The target is a bacterial spore germination immunoglobulin-like domain-containing protein from unclassified Agreia, and the sequence below may be one domain of it. The binder is a helical miniprotein of 94 residues. Every structure here is modelled, and every change in binding is judged by computation from the predicted complex, never measured at the bench.

Target sequence: MRPTVQPTNDPEPVPSGVEPVLVIAAADEGGKTASASGYIAGVVEDGGACHFVFEANGKQISADSVGIPDVRTTSCGLVQVPIDGLGSGSWKITLEYTALDANLYTSLSETVKVP

Starting binder sequence: MDAAKKLIVELVLHSIKRFLGEDAAEEVREKADEIGDVEDFFEYVVEFLRDEDDDALEEMLRFLRRHYAATPPNAADYKRILGSFMEQLDRVLQ

The two are predicted to dock like this:
Amino acid sequence: MRPTVQPTNDPEPVPSGVEPVLVIAAADEGGKTASASGYIAGVVEDGGACHFVFEANGKQISADSVGIPDVRTTSCGLVQVPIDGLGSGSWKITLEYTALDANLYTSLSETVKVP
Amino acid sequence: MDAAKKLIVELVLHSIKRFLGEDAAEEVREKADEIGDVEDFFEYVVEFLRDEDDDALEEMLRFLRRHYAATPPNAADYKRILGSFMEQLDRVLQ
Repeated sequence: MRPTVQPTNDPEPVPSGVEPVLVIAAADEGGKTASASGYIAGVVEDGGACHFVFEANGKQISADSVGIPDVRTTSCGLVQVPIDGLGSGSWKITLEYTALDANLYTSLSETVKVP
Repeated sequence: MDAAKKLIVELVLHSIKRFLGEDAAEEVREKADEIGDVEDFFEYVVEFLRDEDDDALEEMLRFLRRHYAATPPNAADYKRILGSFMEQLDRVLQ
């Protein structure tokens, strides 16, 4: 006979106020390079990990930056990745942030057309 | 090079919206569409900003410096162009 397992009574997570935001999501007209830029609203810290994910056609490429504290946010700057040969079409770009406390936060995705 | 300049125009518009407001950003966006040449657009933006509040300009420049520092060095053309614009903007604050 199994011991009784009590379900957790944890309330639904309260929104943290920490929200990665994409500012720029673009591909050049030649379809060779994609760029993304963003910041993290709701946290001001130095050294967190900004991870930009570019995906389409079953392919994925990523780039990283290190978070830099700003007045009310953490800046992730702008990153660029080569997408040459990875396919045209609609590319989905997402910013993932790993905070200093190891929590992971994910932005809404942006769609960019790659010719 | 053209791709890097277009990215800087978008960053400039974002920063104007954030620190100076939506009306200022819409006015500057209209000029970005009209001017075409990025260096001429930057000259317009610097002149536009001369009449703005110094505290807002300092916050905007601080944001741009943080963005620059967070941008990895392999975005070299982007960083060079951004650095040039930041120098022009810093002179307005002198």

How does the starting design sit? Mostly on two helices laid across the target's strands. From the binder's helix 1, L7 rests on target residues S35 and L78, E10 on I24, and H14 on V23. From helix 4, R62 meets V71, R66 reaches I68, P69 and D70, H67 covers G77 and L78, and A70 sits against I68, S75 and C76. In the loop that follows, the T71 side chain hydrogen-bonds to the backbone of L78, P72 touches S65 and V79, and A75 touches Q80. Y78, on helix 5, adds another contact with L78. This design is the first reference, and each round changes the current reference.

What happens when a small polar group appears at the rim? The first round makes the mutation A3S. A3 is on helix 1 and only grazes the target's D28.

Result: the mutation is predicted to be tolerated, ranking level with the reference, which stays as it is. S3 still only grazes D28. With so little contact before or after, there is probably little to gain or lose.

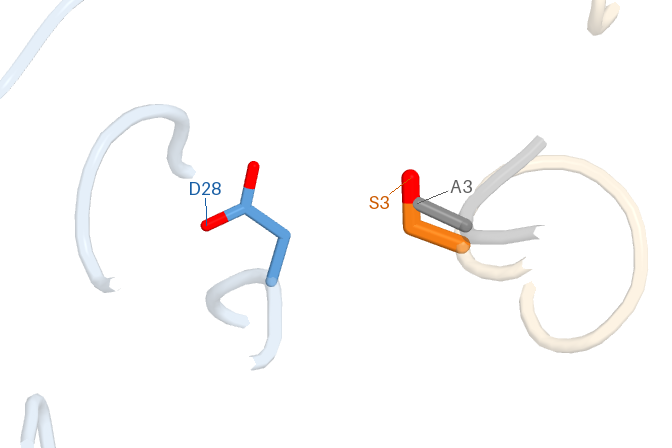
A3S beside target residue D28, with the old side chain gray, the new one orange and the target blue. Dashes in these pictures mark polar contacts in a single prediction; the description keeps to bonds found in a majority of the models.

Can larger greasy side chains improve the middle of the interface? This round makes E10I/A70L. E10 lies along I24, while A70 sits against I68, S75 and C76.

Result: predicted affinity is far lower, and the reference stands. The model no longer settles on a reliable docked arrangement, so there are no new contacts to read. Leucine may be too big for the space alanine occupies, but the pair doesn't show which mutation does the harm.

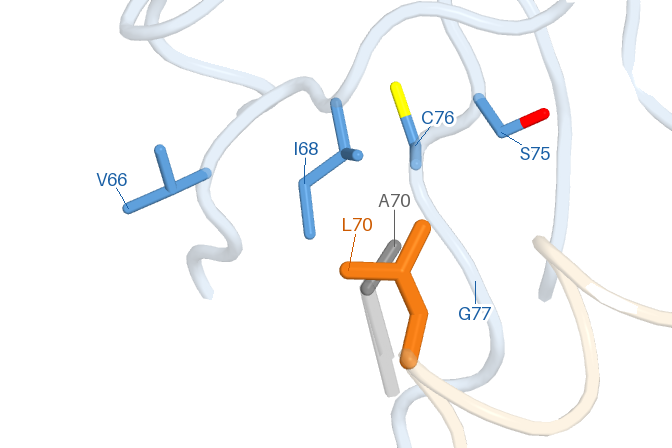
A70L, from the pair E10I/A70L, near target residues I68, S75 and C76.

What if position 70 is changed alone, to something long and polar? The mutation is A70Q, replacing the same small contact with I68, S75 and C76.

Result: A70Q is predicted to be strongly damaging, and the reference is kept. Again no dependable pose emerges. This time the effect belongs to position 70 itself, and the likely reason is size: glutamine is much bulkier than alanine, and also brings a polar group close to I68.

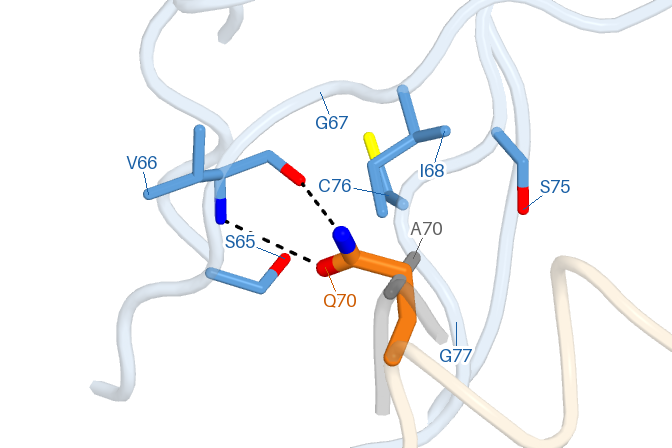
A70Q near target residues I68, S75 and C76.

Does helix 1 accept a charge in one place and an aromatic ring in another? The round is L7K/E10F. L7 covers S35 and L78, and E10 rests on I24.

Result: the pair ranks far lower, so the reference doesn't change. The binding arrangement is lost from the model. Replacing greasy L7 with a charged lysine beside L78 is a plausible cause, though E10F could contribute and the two aren't separated.

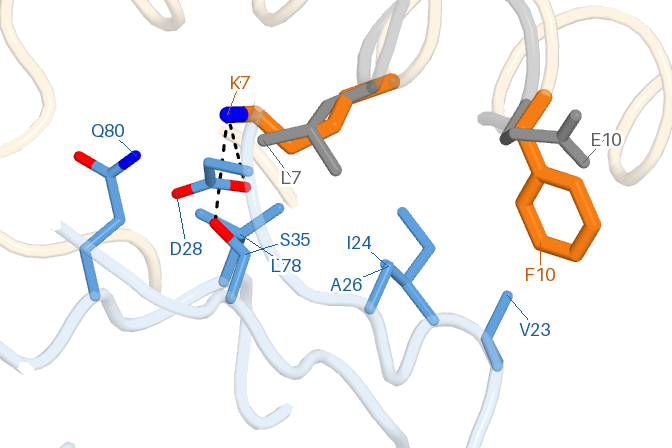
L7K/E10F near target residues I24, S35 and L78.

Could an aromatic ring do the work of an arginine? The mutation is R66Y, on helix 4. R66 packs against I68 and D70, and its side chain hydrogen-bonds to the backbone of P69.

Result: R66Y is predicted to be damaging, and the reference remains. Y66 touches I68, P69 and D70 but loses the hydrogen bond, while A3 gains a contact with D28. The bulky ring may simply suit this spot poorly; the contacts alone don't settle it.

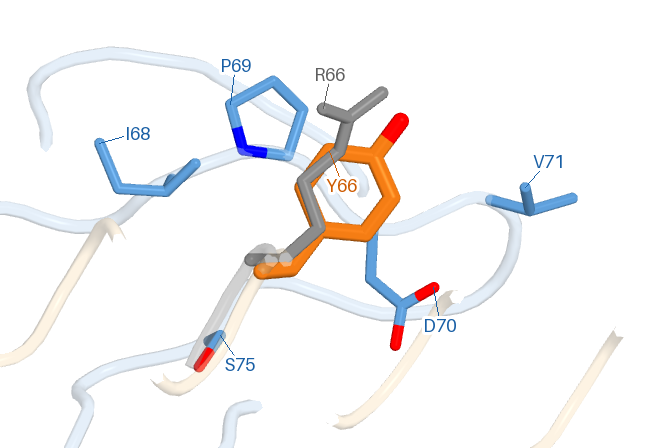
R66Y near target residues I68, P69 and D70.

Is there room for a large ring in the loop before helix 5? The mutation is A75Y. A75 makes one small contact, with Q80.

Result: predicted affinity is far lower, and the reference holds its place. The model gives no trustworthy docking for Y75. Since this is a single mutation, the loss traces to position 75, where a side chain as large as tyrosine probably doesn't fit.

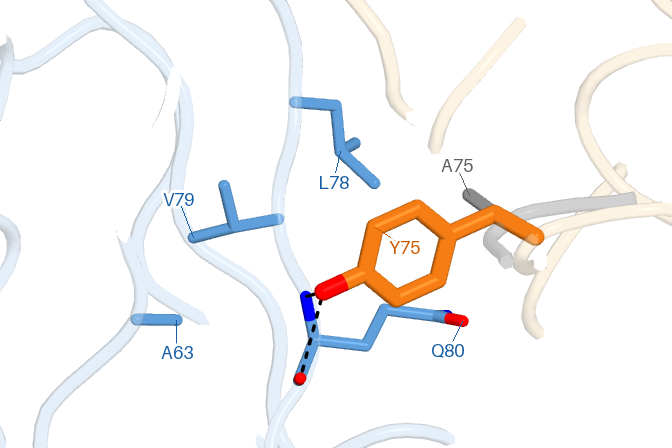
A75Y near target residues L78, V79 and Q80.

What if R66 is cut back instead of replaced by a ring? The mutation is R66A, which removes the long charged side chain that reaches I68 and D70 and hydrogen-bonds to the backbone of P69.

Result: R66A is predicted to be advantageous and becomes the new reference. A66 keeps contact with I68 and D70, while E59 now packs on V71 and A69 on I68. The hydrogen bond is gone, so it can't have been essential. A small side chain may let helix 4 sit more comfortably here.

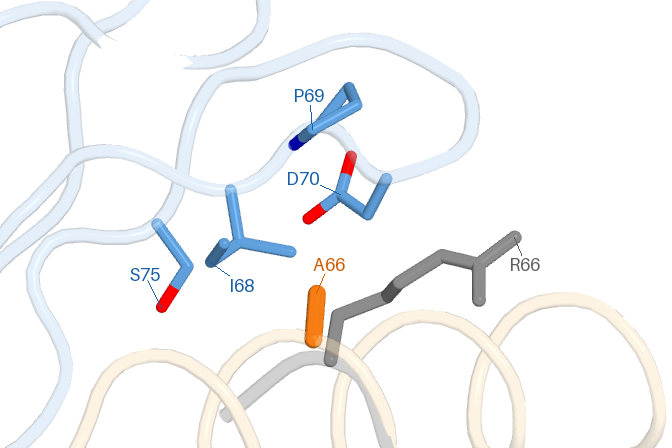
R66A near target residues I68, P69 and D70.

With A66 in place, does helix 4 welcome more greasy bulk? The round is H67L/A70L. H67 covers G77 and L78, and A70 still sits on I68, S75 and C76.

Result: the pair ranks far lower, and the reference is unchanged. No reliable pose is left to inspect. Bulk at position 70 is a reasonable suspect, given A70Q, but H67L may share the blame.

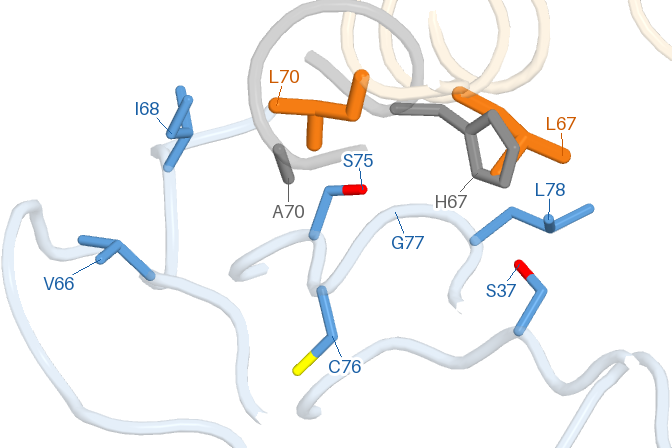
H67L/A70L near target residues I68, S75, G77 and L78.

Can a proline work within helix 1? This round joins it to a familiar change, as A3S/L11P. A3 grazes D28 and L11 grazes I24.

Result: predicted affinity is lower, so the reference stays. Yet the contacts look richer: the S3 side chain hydrogen-bonds to the backbone of E29, P11 packs on I24, H14 reaches Y39, and R18 forms a salt bridge with D70. Proline commonly disrupts helices, which may outweigh those gains, although L11P isn't tested alone.

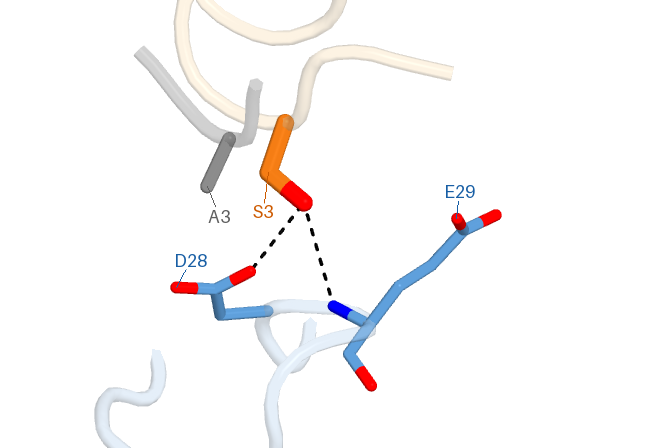
A3S, from the pair A3S/L11P, near target residues D28 and E29.

Do bigger aromatic groups on both helices help? The round is L7F/F63W. L7 packs on S35 and L78, while F63, on helix 4, grazes D70.

Result: the pair is predicted to be strongly damaging, and the reference stands. F7 touches I24, A26, D28, S35 and L78, W63 touches Y39 and D70, and A3 packs on D28. More contacts, then, but a far lower rank. The contacts don't explain it, and the two mutations can't be told apart.

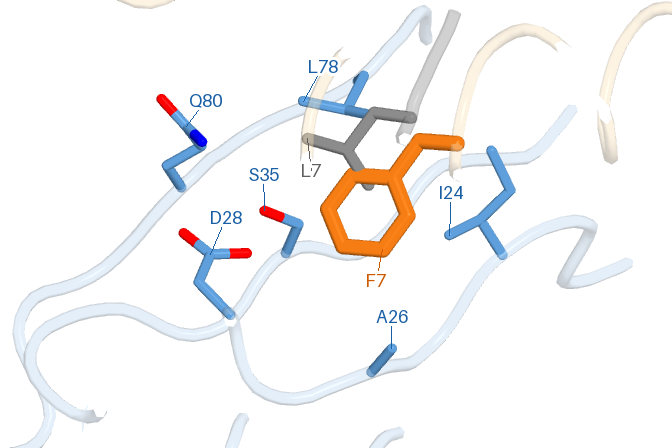
L7F, from the pair L7F/F63W, near target residues I24, S35 and L78.

Does it matter which positive charge faces E29? The round is K6R/F63V. K6, on helix 1, forms a salt bridge with E29, and F63 grazes D70.

Result: the pair is tolerated, with no real change in rank, and the reference is kept. R6 has no steady target contact, and V63 still grazes D70. L7 gains I24 and H14 gains Y39, but E59 loses V71 and A70 loses S75. These gains and losses may roughly cancel.

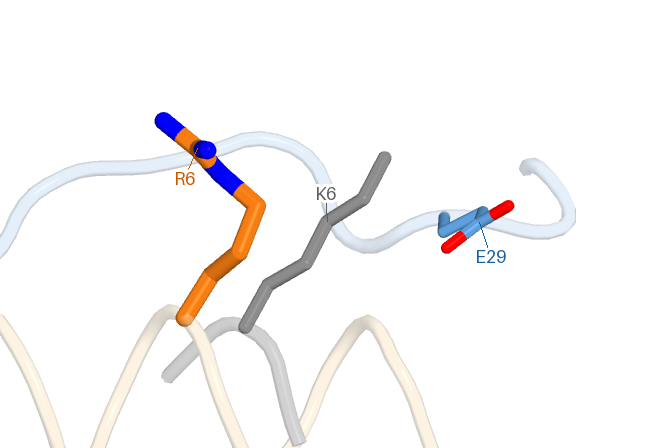
K6R, from the pair K6R/F63V, near target residue E29.

Can helix 4 take a shorter acid and a larger greasy residue? The round is E59D/A69L. E59 packs on V71 and forms a salt bridge with R72; A69 packs on I68.

Result: the pair ranks about level, so the reference doesn't move. D59 keeps V71 but not the salt bridge, L69 keeps I68, and R18 gains a salt bridge with D70. Aspartate has the same charge on a shorter side chain, which may explain the lost reach to R72.

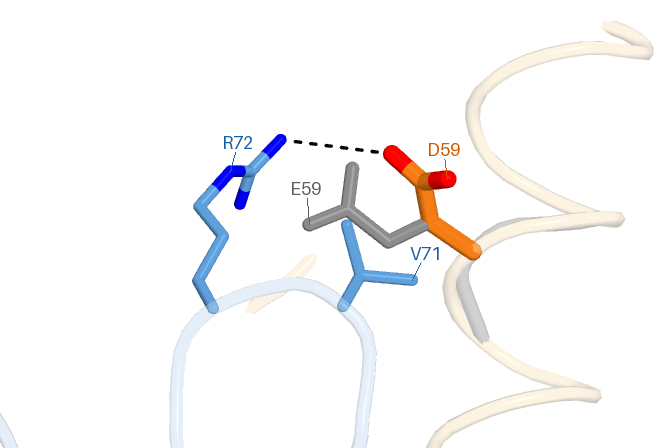
E59D, from the pair E59D/A69L, near target residues V71 and R72.

If small is acceptable on helix 4, is smaller still better? The round is A66G/A70G. A66 packs on I68 and D70, and A70 on I68, S75 and C76.

Result: predicted affinity is lower, and the reference remains. Both glycines only graze the target. Losing the methyl groups removes packing, and glycine also makes helices more flexible; either could contribute, and the pair doesn't say which position matters more.

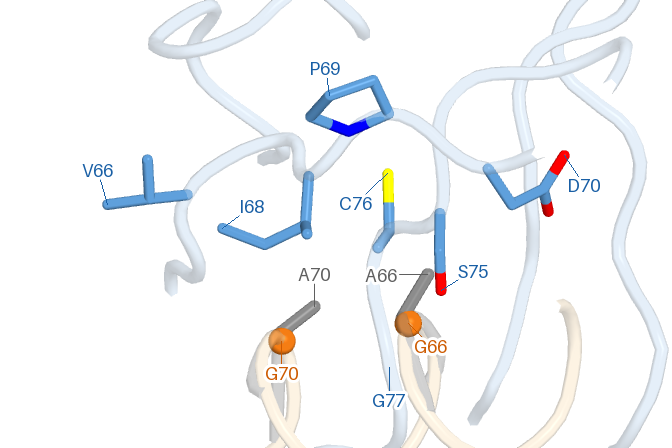
A66G/A70G near target residues I68, D70, S75 and C76.

Can flexible, uncharged side chains serve at positions 6 and 63? The round is K6M/F63M. K6 holds its salt bridge with E29, and F63 grazes D70.

Result: the pair is tolerated, ranking about the same, and the reference stays. M6 finds no steady contact, and M63 packs on D70, while E59 loses V71 and A66 loses I68. As methionine can't form a salt bridge, the one with E29 seems to add little here.

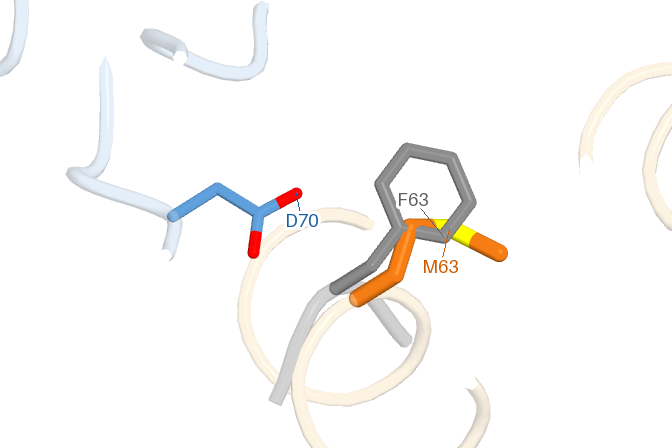
F63M, from the pair K6M/F63M, near target residue D70.

Can changes at the very start of the chain matter? The round is M1S/A3S. M1 has no steady target contact, and A3 grazes D28.

Result: the pair ranks higher and becomes the new reference, now carrying S1, S3 and A66. S1 still touches nothing steadily, and S3 still grazes D28. The contacts don't explain the gain. A3S alone was neutral before R66A, so M1S, the combination or the changed background could be responsible.

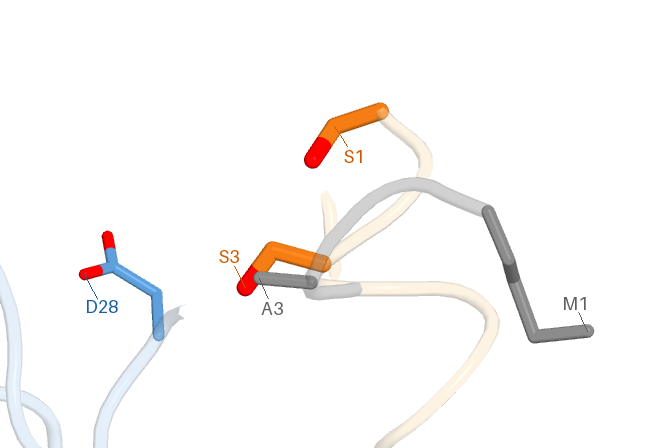
M1S/A3S near target residue D28.

Will helix 4 accept a long charged side chain at position 69? The mutation is A69K. A69 packs on I68.

Result: A69K is predicted to be tolerated, level with the reference, which is kept. K69 still packs on I68, perhaps through the greasy part of its side chain, with its charge free to point elsewhere.

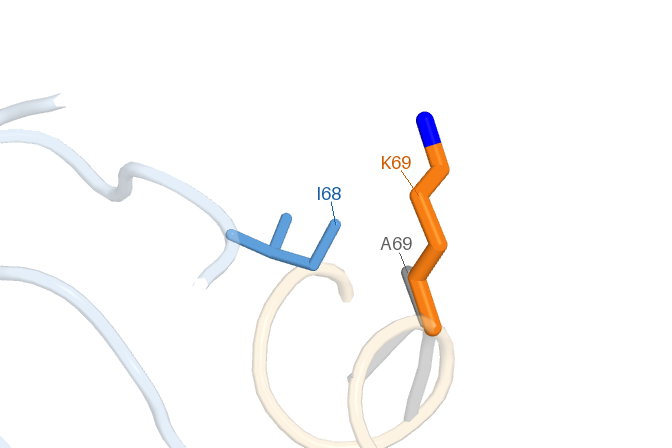
A69K near target residue I68.

The overall best is therefore the starting design with M1S/A3S/R66A, which ranks plainly higher than the start.

Final binder sequence: SDSAKKLIVELVLHSIKRFLGEDAAEEVREKADEIGDVEDFFEYVVEFLRDEDDDALEEMLRFLRAHYAATPPNAADYKRILGSFMEQLDRVLQ

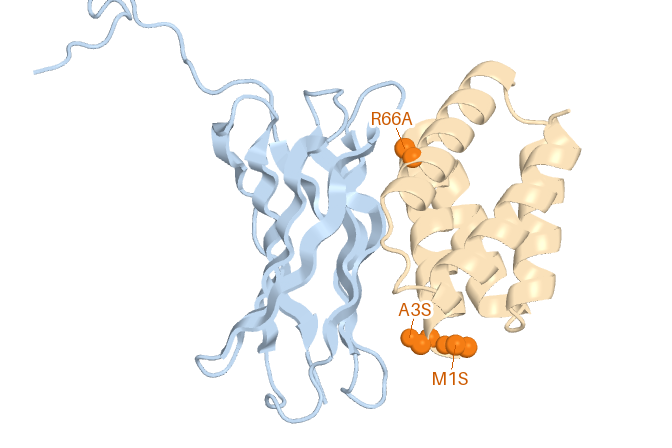
The whole final complex, target pale blue and binder pale orange, with the side chains that differ from the start as orange spheres.

What does this target want from a binder? The predictions favor a close-fitting helix 4 and loop. Position 70 wants alanine against I68, S75 and C76: glutamine alone is strongly damaging, and leucine and glycine appear only in pairs that rank lower. Position 66 favors alanine over arginine or tyrosine near I68 and D70, with glycine doubtful. Position 75, beside Q80, should stay small, as tyrosine there is strongly damaging.

On helix 1, L7 against S35 and L78 and E10 against I24 are best kept, though every change to them comes in a pair. Proline at position 11 is a risk for the same reason: suspected, not isolated. The rim is more forgiving. Positions 6, 59, 63 and 69 accept several replacements, even when a salt bridge disappears, although tryptophan at 63 appears only in a failing pair. H14, R62, T71, P72 and Y78 also hold the modelled interface, but they are never varied, so their importance remains open. The broader lesson is to fit the close-packed positions first, and not to assume that more contacts mean stronger predicted binding.